Q: One glutamine on a helix of the target, a DUF3253 domain-containing protein from Coraliomargarita sinensis, meets both CDR2 and CDR3 of this nanobody.

The target sequence is: MGMGDRQNIRASILKLLQARQENATICPSEAARDVFDRSEWSARMTLVRDVAAGMASEGQIEFCQKGEAVDPATVRGPVRLRLK

The starting nanobody is: QVQLVETGGGLVQAGGSLRLSCAASGSLSSIKAMGWFRQAPGKEREFVATILSSFPFTYYADSVKGRFTISRDNGKNMVYLQMHSLKPEDTAIYYCAASSNIRLKIPRRFLYWGQGTQVTVSS

How do they fit together?

A: The structures and binding effects here are computed, not measured, and may be mistaken. With each chain numbered sequentially, that glutamine is Gln18. It hydrogen bonds to the backbone of the binder's Ile102 and Leu104 in CDR3. From CDR2, Phe55 and Phe57 lie along the same target helix, while the binder's Arg103, Arg108 and Arg109 form salt bridges with Glu22 in a target loop.

Q: Is the p.Phe55Leu variant predicted to be the better binder?

A: No, it is predicted to be far worse. Phe55 rests against the target's Arg10, Ala11 and Leu14, and with leucine no reliable binding pose emerges. This stretch of helix probably needs the broad face of a ring.

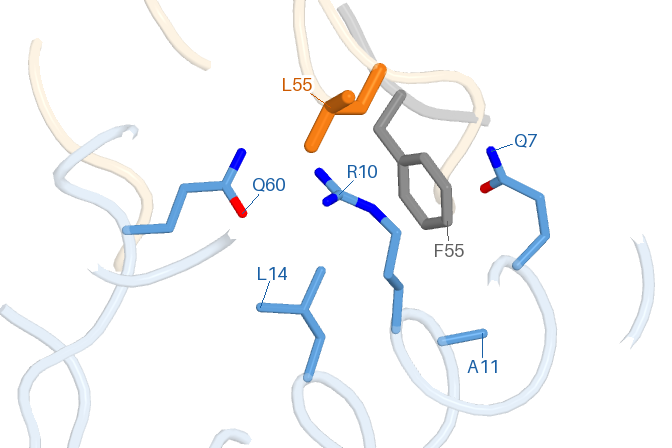
The p.Phe55Leu site, with the old side chain gray, the new one orange, and target residues including Arg10, Ala11 and Leu14 blue. Dashes in these pictures mark polar contacts in a single prediction; some don't hold up in repeat predictions, and the text doesn't count them.

Q: Should p.Ile102Leu go into the affinity-maturation round?

A: Yes, it is predicted to boost binding, and this variant becomes the current lead. Leucine keeps the backbone hydrogen bond to target Gln18 and the packing against Gln60, but loses touch with Leu83. The contacts do not explain the gain.

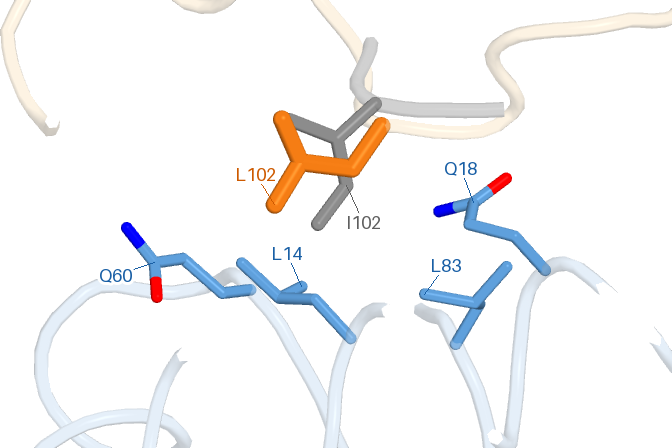
The p.Ile102Leu site with target Leu14, Gln18, Gln60 and Leu83.

Q: Would you expect p.Leu102Tyr, p.Arg103Tyr and p.Arg108His together to help the binder engage?

A: No, they are expected to hinder engagement. Tyr102 adds a backbone hydrogen bond with target Lys84, and Tyr103 lies against Glu22, Asn23 and Leu83. However, binder positions 103 and 108 give up their salt bridges to Glu22, leaving His108 a hydrogen bond, and Phe55 shifts from the target helix toward Gln60. No single mutation can be blamed.

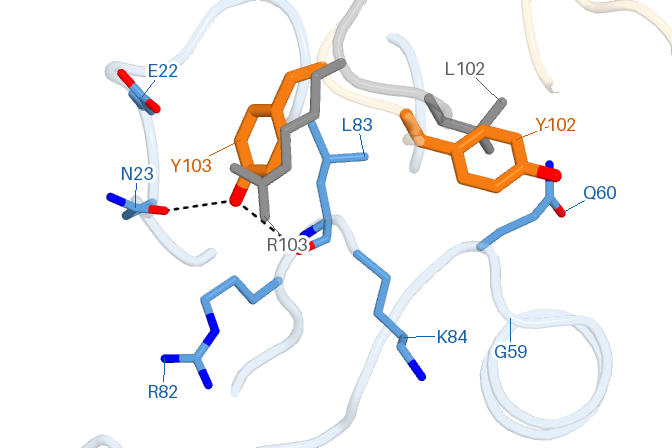
The p.Leu102Tyr and p.Arg103Tyr sites with target Glu22, Asn23, Gln60, Leu83 and Lys84.

Q: If the p.Leu104Ile variant were made, would it lose grip?

A: Yes, its predicted grip loosens sharply, with no dependable pose. Leu104 presses on target Gln18 while its backbone hydrogen bonds to it. Isoleucine branches closer to the backbone, which may disturb that fit.

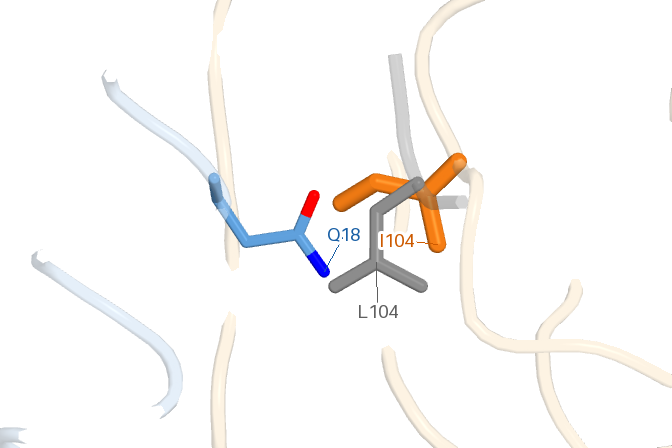
The p.Leu104Ile site with target Gln18.

Q: Is a variant with p.Arg108Phe and p.Arg109Tyr predicted to bind better?

A: No, far worse, and it cannot be placed on the target with confidence. Both CDR3 arginines pair with target Glu22, so replacing them with uncharged rings plausibly leaves that carboxylate poorly matched.

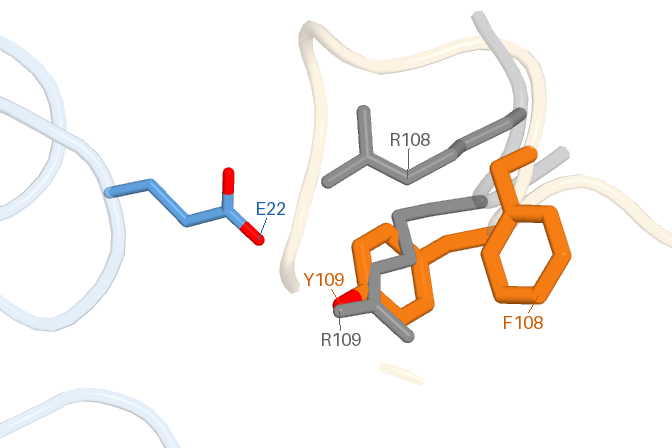
The p.Arg108Phe and p.Arg109Tyr sites with target Glu22.

Q: Does p.Leu104Thr belong in the maturation round?

A: No, it severely undermines predicted binding, and no trustworthy complex forms. Threonine is shorter and more polar than the leucine lying against target Gln18. It also branches early, like isoleucine, again suggesting that shape matters.

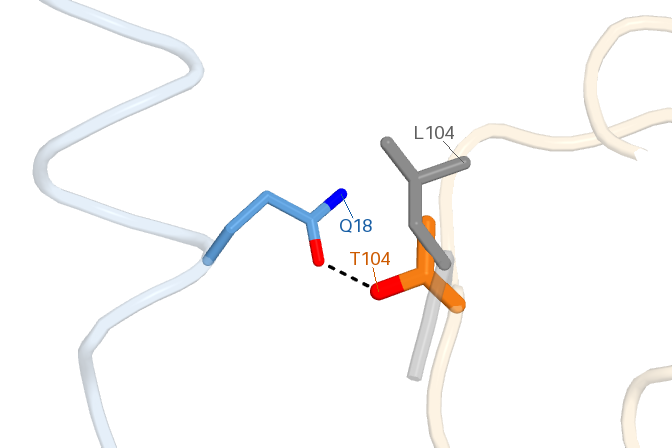
The p.Leu104Thr site with target Gln18.

Q: Would you expect p.Arg103Tyr and p.Arg108His to help if Leu102 stays?

A: No, this pair is also expected to hinder engagement. Their salt bridges to target Glu22 give way to ring packing and a hydrogen bond. The binder's Lys32 gains a hydrogen bond to the backbone of target Gly59, but Phe55 again leaves the helix. That shift therefore does not require Tyr102.

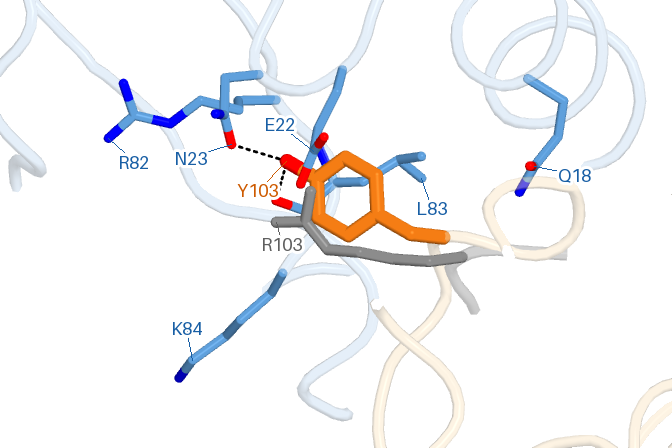
The p.Arg103Tyr site with target Glu22, Asn23, Leu83 and Lys84.

Q: With p.Tyr59Ile, p.Leu102Tyr and p.Arg103Tyr, would the binder lose grip?

A: No, its predicted grip tightens, and all three mutations join the current lead. In CDR2, Ile59 still touches target Gln18, though it cannot make tyrosine's hydrogen bonds to the Gln18 and Ala19 backbone. The binder's Lys105 also loses its bond to the Gln18 backbone. In return, Tyr102 pairs backbone to backbone with target Lys84, while Tyr103 covers Glu22, Asn23 and Leu83 and hydrogen bonds to the latter two.

Unlike the earlier step with both tyrosines, this one adds Ile59 and keeps Arg108, and Phe55 stays on the helix. Either sequence difference could account for the reversal.

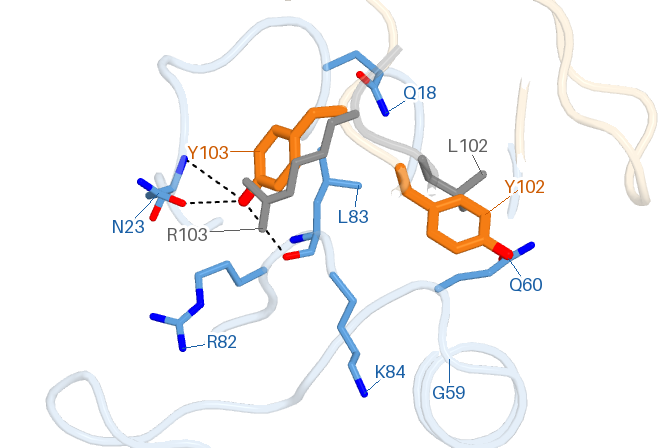
The p.Leu102Tyr and p.Arg103Tyr sites with target Gln18, Asn23, Gln60, Leu83 and Lys84.

Q: Do p.Tyr103Arg, p.Pro107Ile and p.Arg109Glu make a better predicted binder?

A: No, a worse one. The restored Arg103 lacks tyrosine's contacts with target Glu22 and Asn23, and Tyr102 loses its backbone bond with Lys84. Glu109 puts a negative charge beside target Glu22, where arginine makes a salt bridge, so repulsion probably contributes. Binder position 107 has no lasting contact either way.

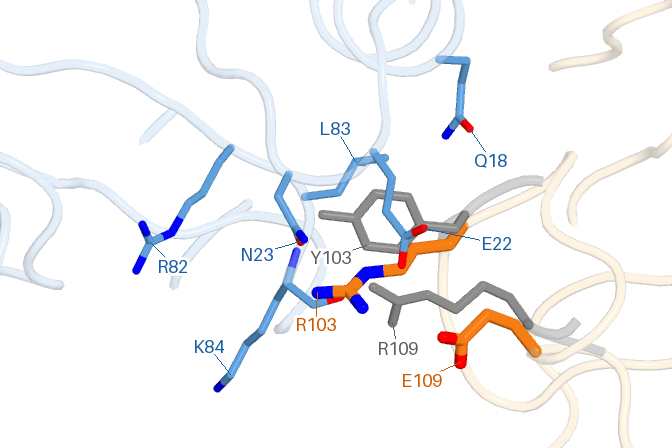
The p.Tyr103Arg and p.Arg109Glu sites with target Glu22, Asn23, Leu83 and Lys84.

Q: Should p.Ser53Leu and p.Arg108His go into the maturation round?

A: Yes, together they boost predicted binding, and both enter the current lead. Position 53 in CDR2 has no steady target contact before or after, and His108 trades a salt bridge with target Glu22 for a hydrogen bond. These contacts leave the gain unexplained. His108 also appears in less favorable variants, so its value may depend on its neighbors, or the benefit may come from Leu53.

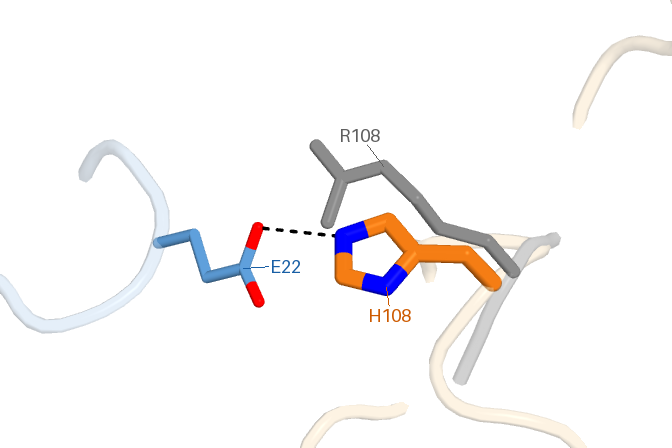
The p.Arg108His site with target Glu22.

Q: Would you expect p.Leu52Thr with p.His108Phe to help engagement?

A: No, they are expected to hinder it greatly. Phenylalanine cannot make histidine's hydrogen bond to target Glu22, and Thr52 in CDR2 loses leucine's faint contact with Leu14. The binder's Phe55, Phe57 and Tyr102 also lose contact with target Ala11, Gln18 and Gly59, respectively, suggesting a wider disturbance.

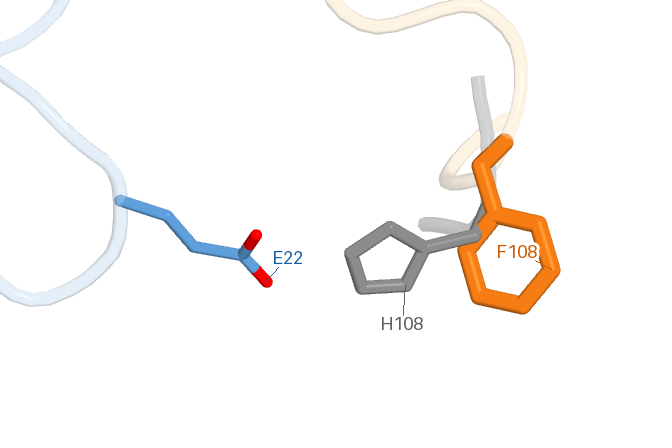
The p.His108Phe site with target Glu22.

Q: Would a variant with p.Asn101Gln and p.Leu104Tyr lose grip?

A: Yes, its modelled grip loosens drastically, leaving the pose uncertain. Asn101 in CDR3 only grazes target Lys84, whereas Leu104 sits against Gln18. The bulky tyrosine is the likelier cause, but this step cannot separate the two.

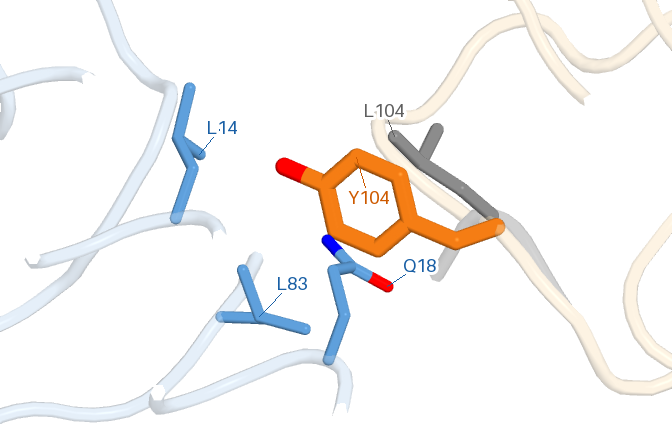
The p.Leu104Tyr site, overlaid on the earlier design's pose, with target Leu14, Gln18 and Leu83.

Q: Is the combination of p.Phe57Tyr, p.Tyr102Phe and p.Tyr103Ser predicted to bind better?

A: No, far worse, with no convincing pose. It adds a hydroxyl where Phe57 meets target Ala11, Leu14, Lys15 and Gln18, and removes one where Tyr102 meets Gly59 and Gln60. It also strips away the ring at 103 that spans the target's Glu22, Asn23, Leu83 and Lys84. Any of these could matter.

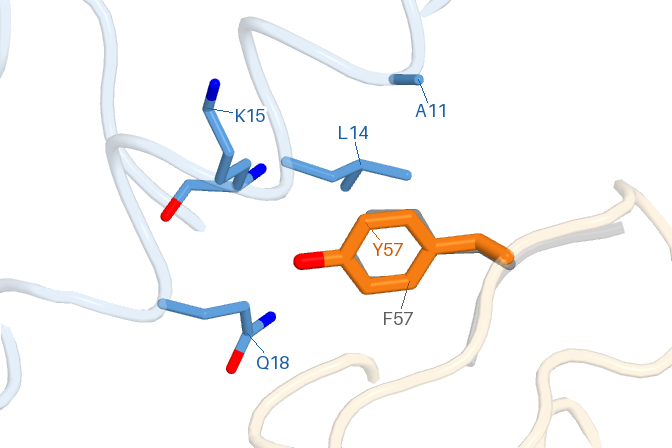
The p.Phe57Tyr site with target Ala11, Leu14, Lys15 and Gln18.

Q: Should the maturation round include p.Phe57Ser with p.Leu104Ile?

A: No, predicted binding falls steeply and no reliable complex emerges. Serine is probably too small to cover the target helix as Phe57 does. However, Ile104 alone is already very damaging beside target Gln18 in an earlier step, so serine's share is unknown.

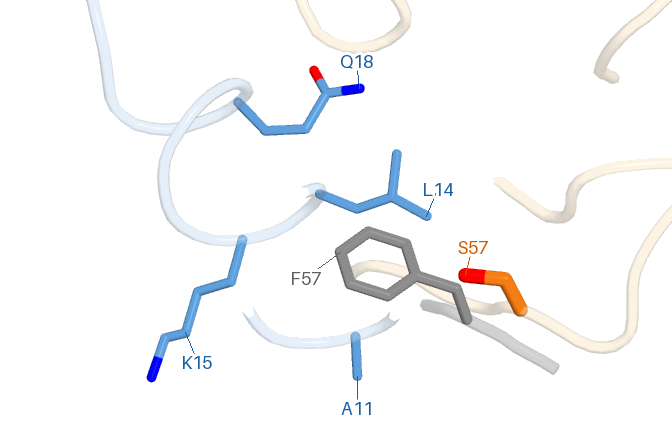
The p.Phe57Ser site with target Ala11, Leu14, Lys15 and Gln18.

Q: Would you expect p.Ser54Asn to help the binder engage?

A: No, predicted engagement is about the same, so the current lead keeps serine. This CDR2 residue just brushes target Gln60. Asparagine makes no lasting contact, while neighboring Phe55 picks up target Gln7. Position 54 seems peripheral.

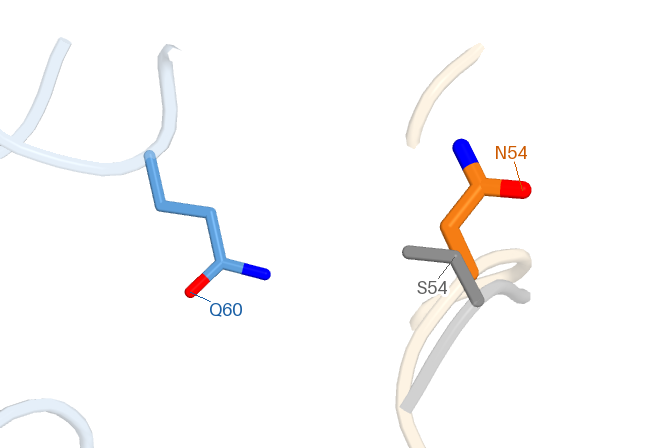
The p.Ser54Asn site with target Gln60.

Q: If p.Leu104Tyr were made alone, would the binder lose grip?

A: Yes, its predicted grip loosens greatly, again without a settled pose, so the damage does not need Gln101. Tyrosine may be too large for leucine's place against target Gln18. Taken with isoleucine and threonine, this suggests a site that is selective for shape.

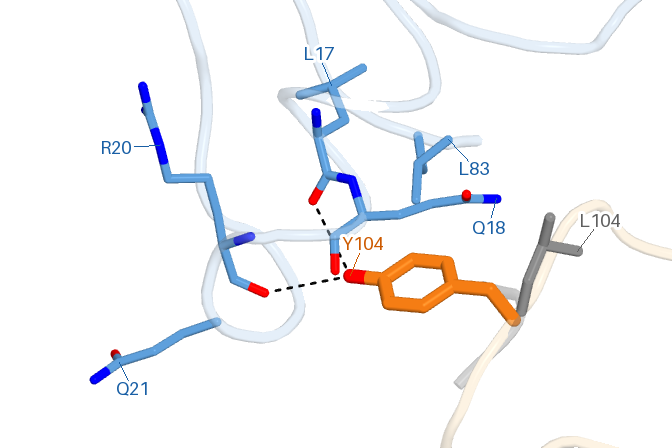
The p.Leu104Tyr site with target Leu17, Gln18, Arg20, Gln21 and Leu83.

Q: Is a variant with p.Tyr103Val, p.Lys105Gln and p.Arg109Leu predicted to be the better binder?

A: No, it is predicted to be far worse, and its placement is unreliable. Valine lacks the ring and hydroxyl of Tyr103, and glutamine replaces a lysine resting on target Gln18. Leucine cannot reproduce Arg109's salt bridge to target Glu22 or its hydrogen bond to Asn23. The individual costs remain unresolved.

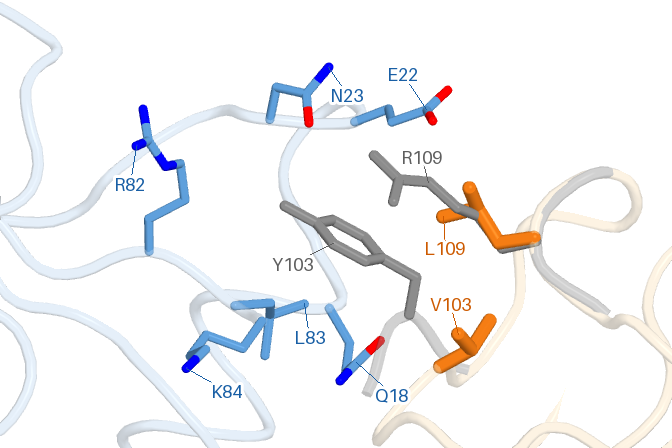
The p.Tyr103Val and p.Arg109Leu sites, overlaid on the earlier design's pose, with target Glu22, Asn23, Leu83 and Lys84.

Q: Which design comes out best overall?

A: The one carrying p.Ser53Leu, p.Tyr59Ile, p.Ile102Tyr (by way of leucine), p.Arg103Tyr and p.Arg108His. It is predicted to bind far better than the start, with a confidently modelled interface.

Its sequence is: QVQLVETGGGLVQAGGSLRLSCAASGSLSSIKAMGWFRQAPGKEREFVATILLSFPFTIYADSVKGRFTISRDNGKNMVYLQMHSLKPEDTAIYYCAASSNYYLKIPHRFLYWGQGTQVTVSS

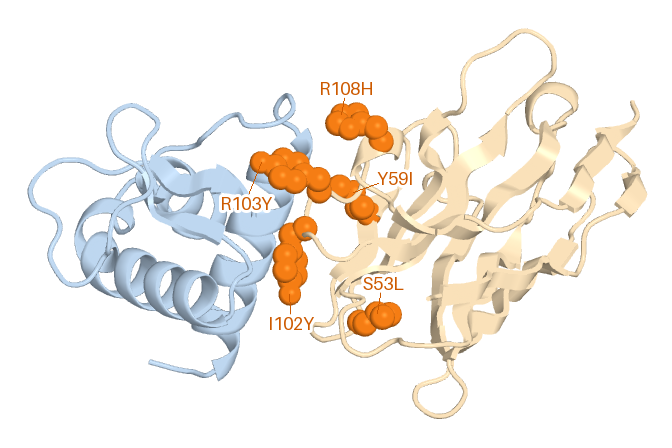
The whole final complex, with the target pale blue, the binder pale orange and side chains that differ from the start as orange spheres.

Q: What does this target want from a binder?

A: The predictions favor aromatic cover along the target helix from Arg10 to Gln18, supplied by the binder's Phe55 and Phe57, with the evidence clearest for Phe55. They favor a CDR3 backbone that hydrogen bonds to target Gln18 at positions 102 and 104, with leucine at 104. Binder tyrosines at 102 and 103 extend the interface across the target's Gln60, Asn23, Leu83 and Lys84, though their benefit appears only in a combination that includes Ile59. Target Glu22 is best met by polar or positive partners, here His108 and Arg109.

The predictions argue against shrinking binder Phe55 to leucine and against isoleucine, threonine or tyrosine at 104. Less directly, since these come with other mutations, they disfavor small side chains at 103, phenylalanine at 108, and acidic or uncharged replacements for Arg109.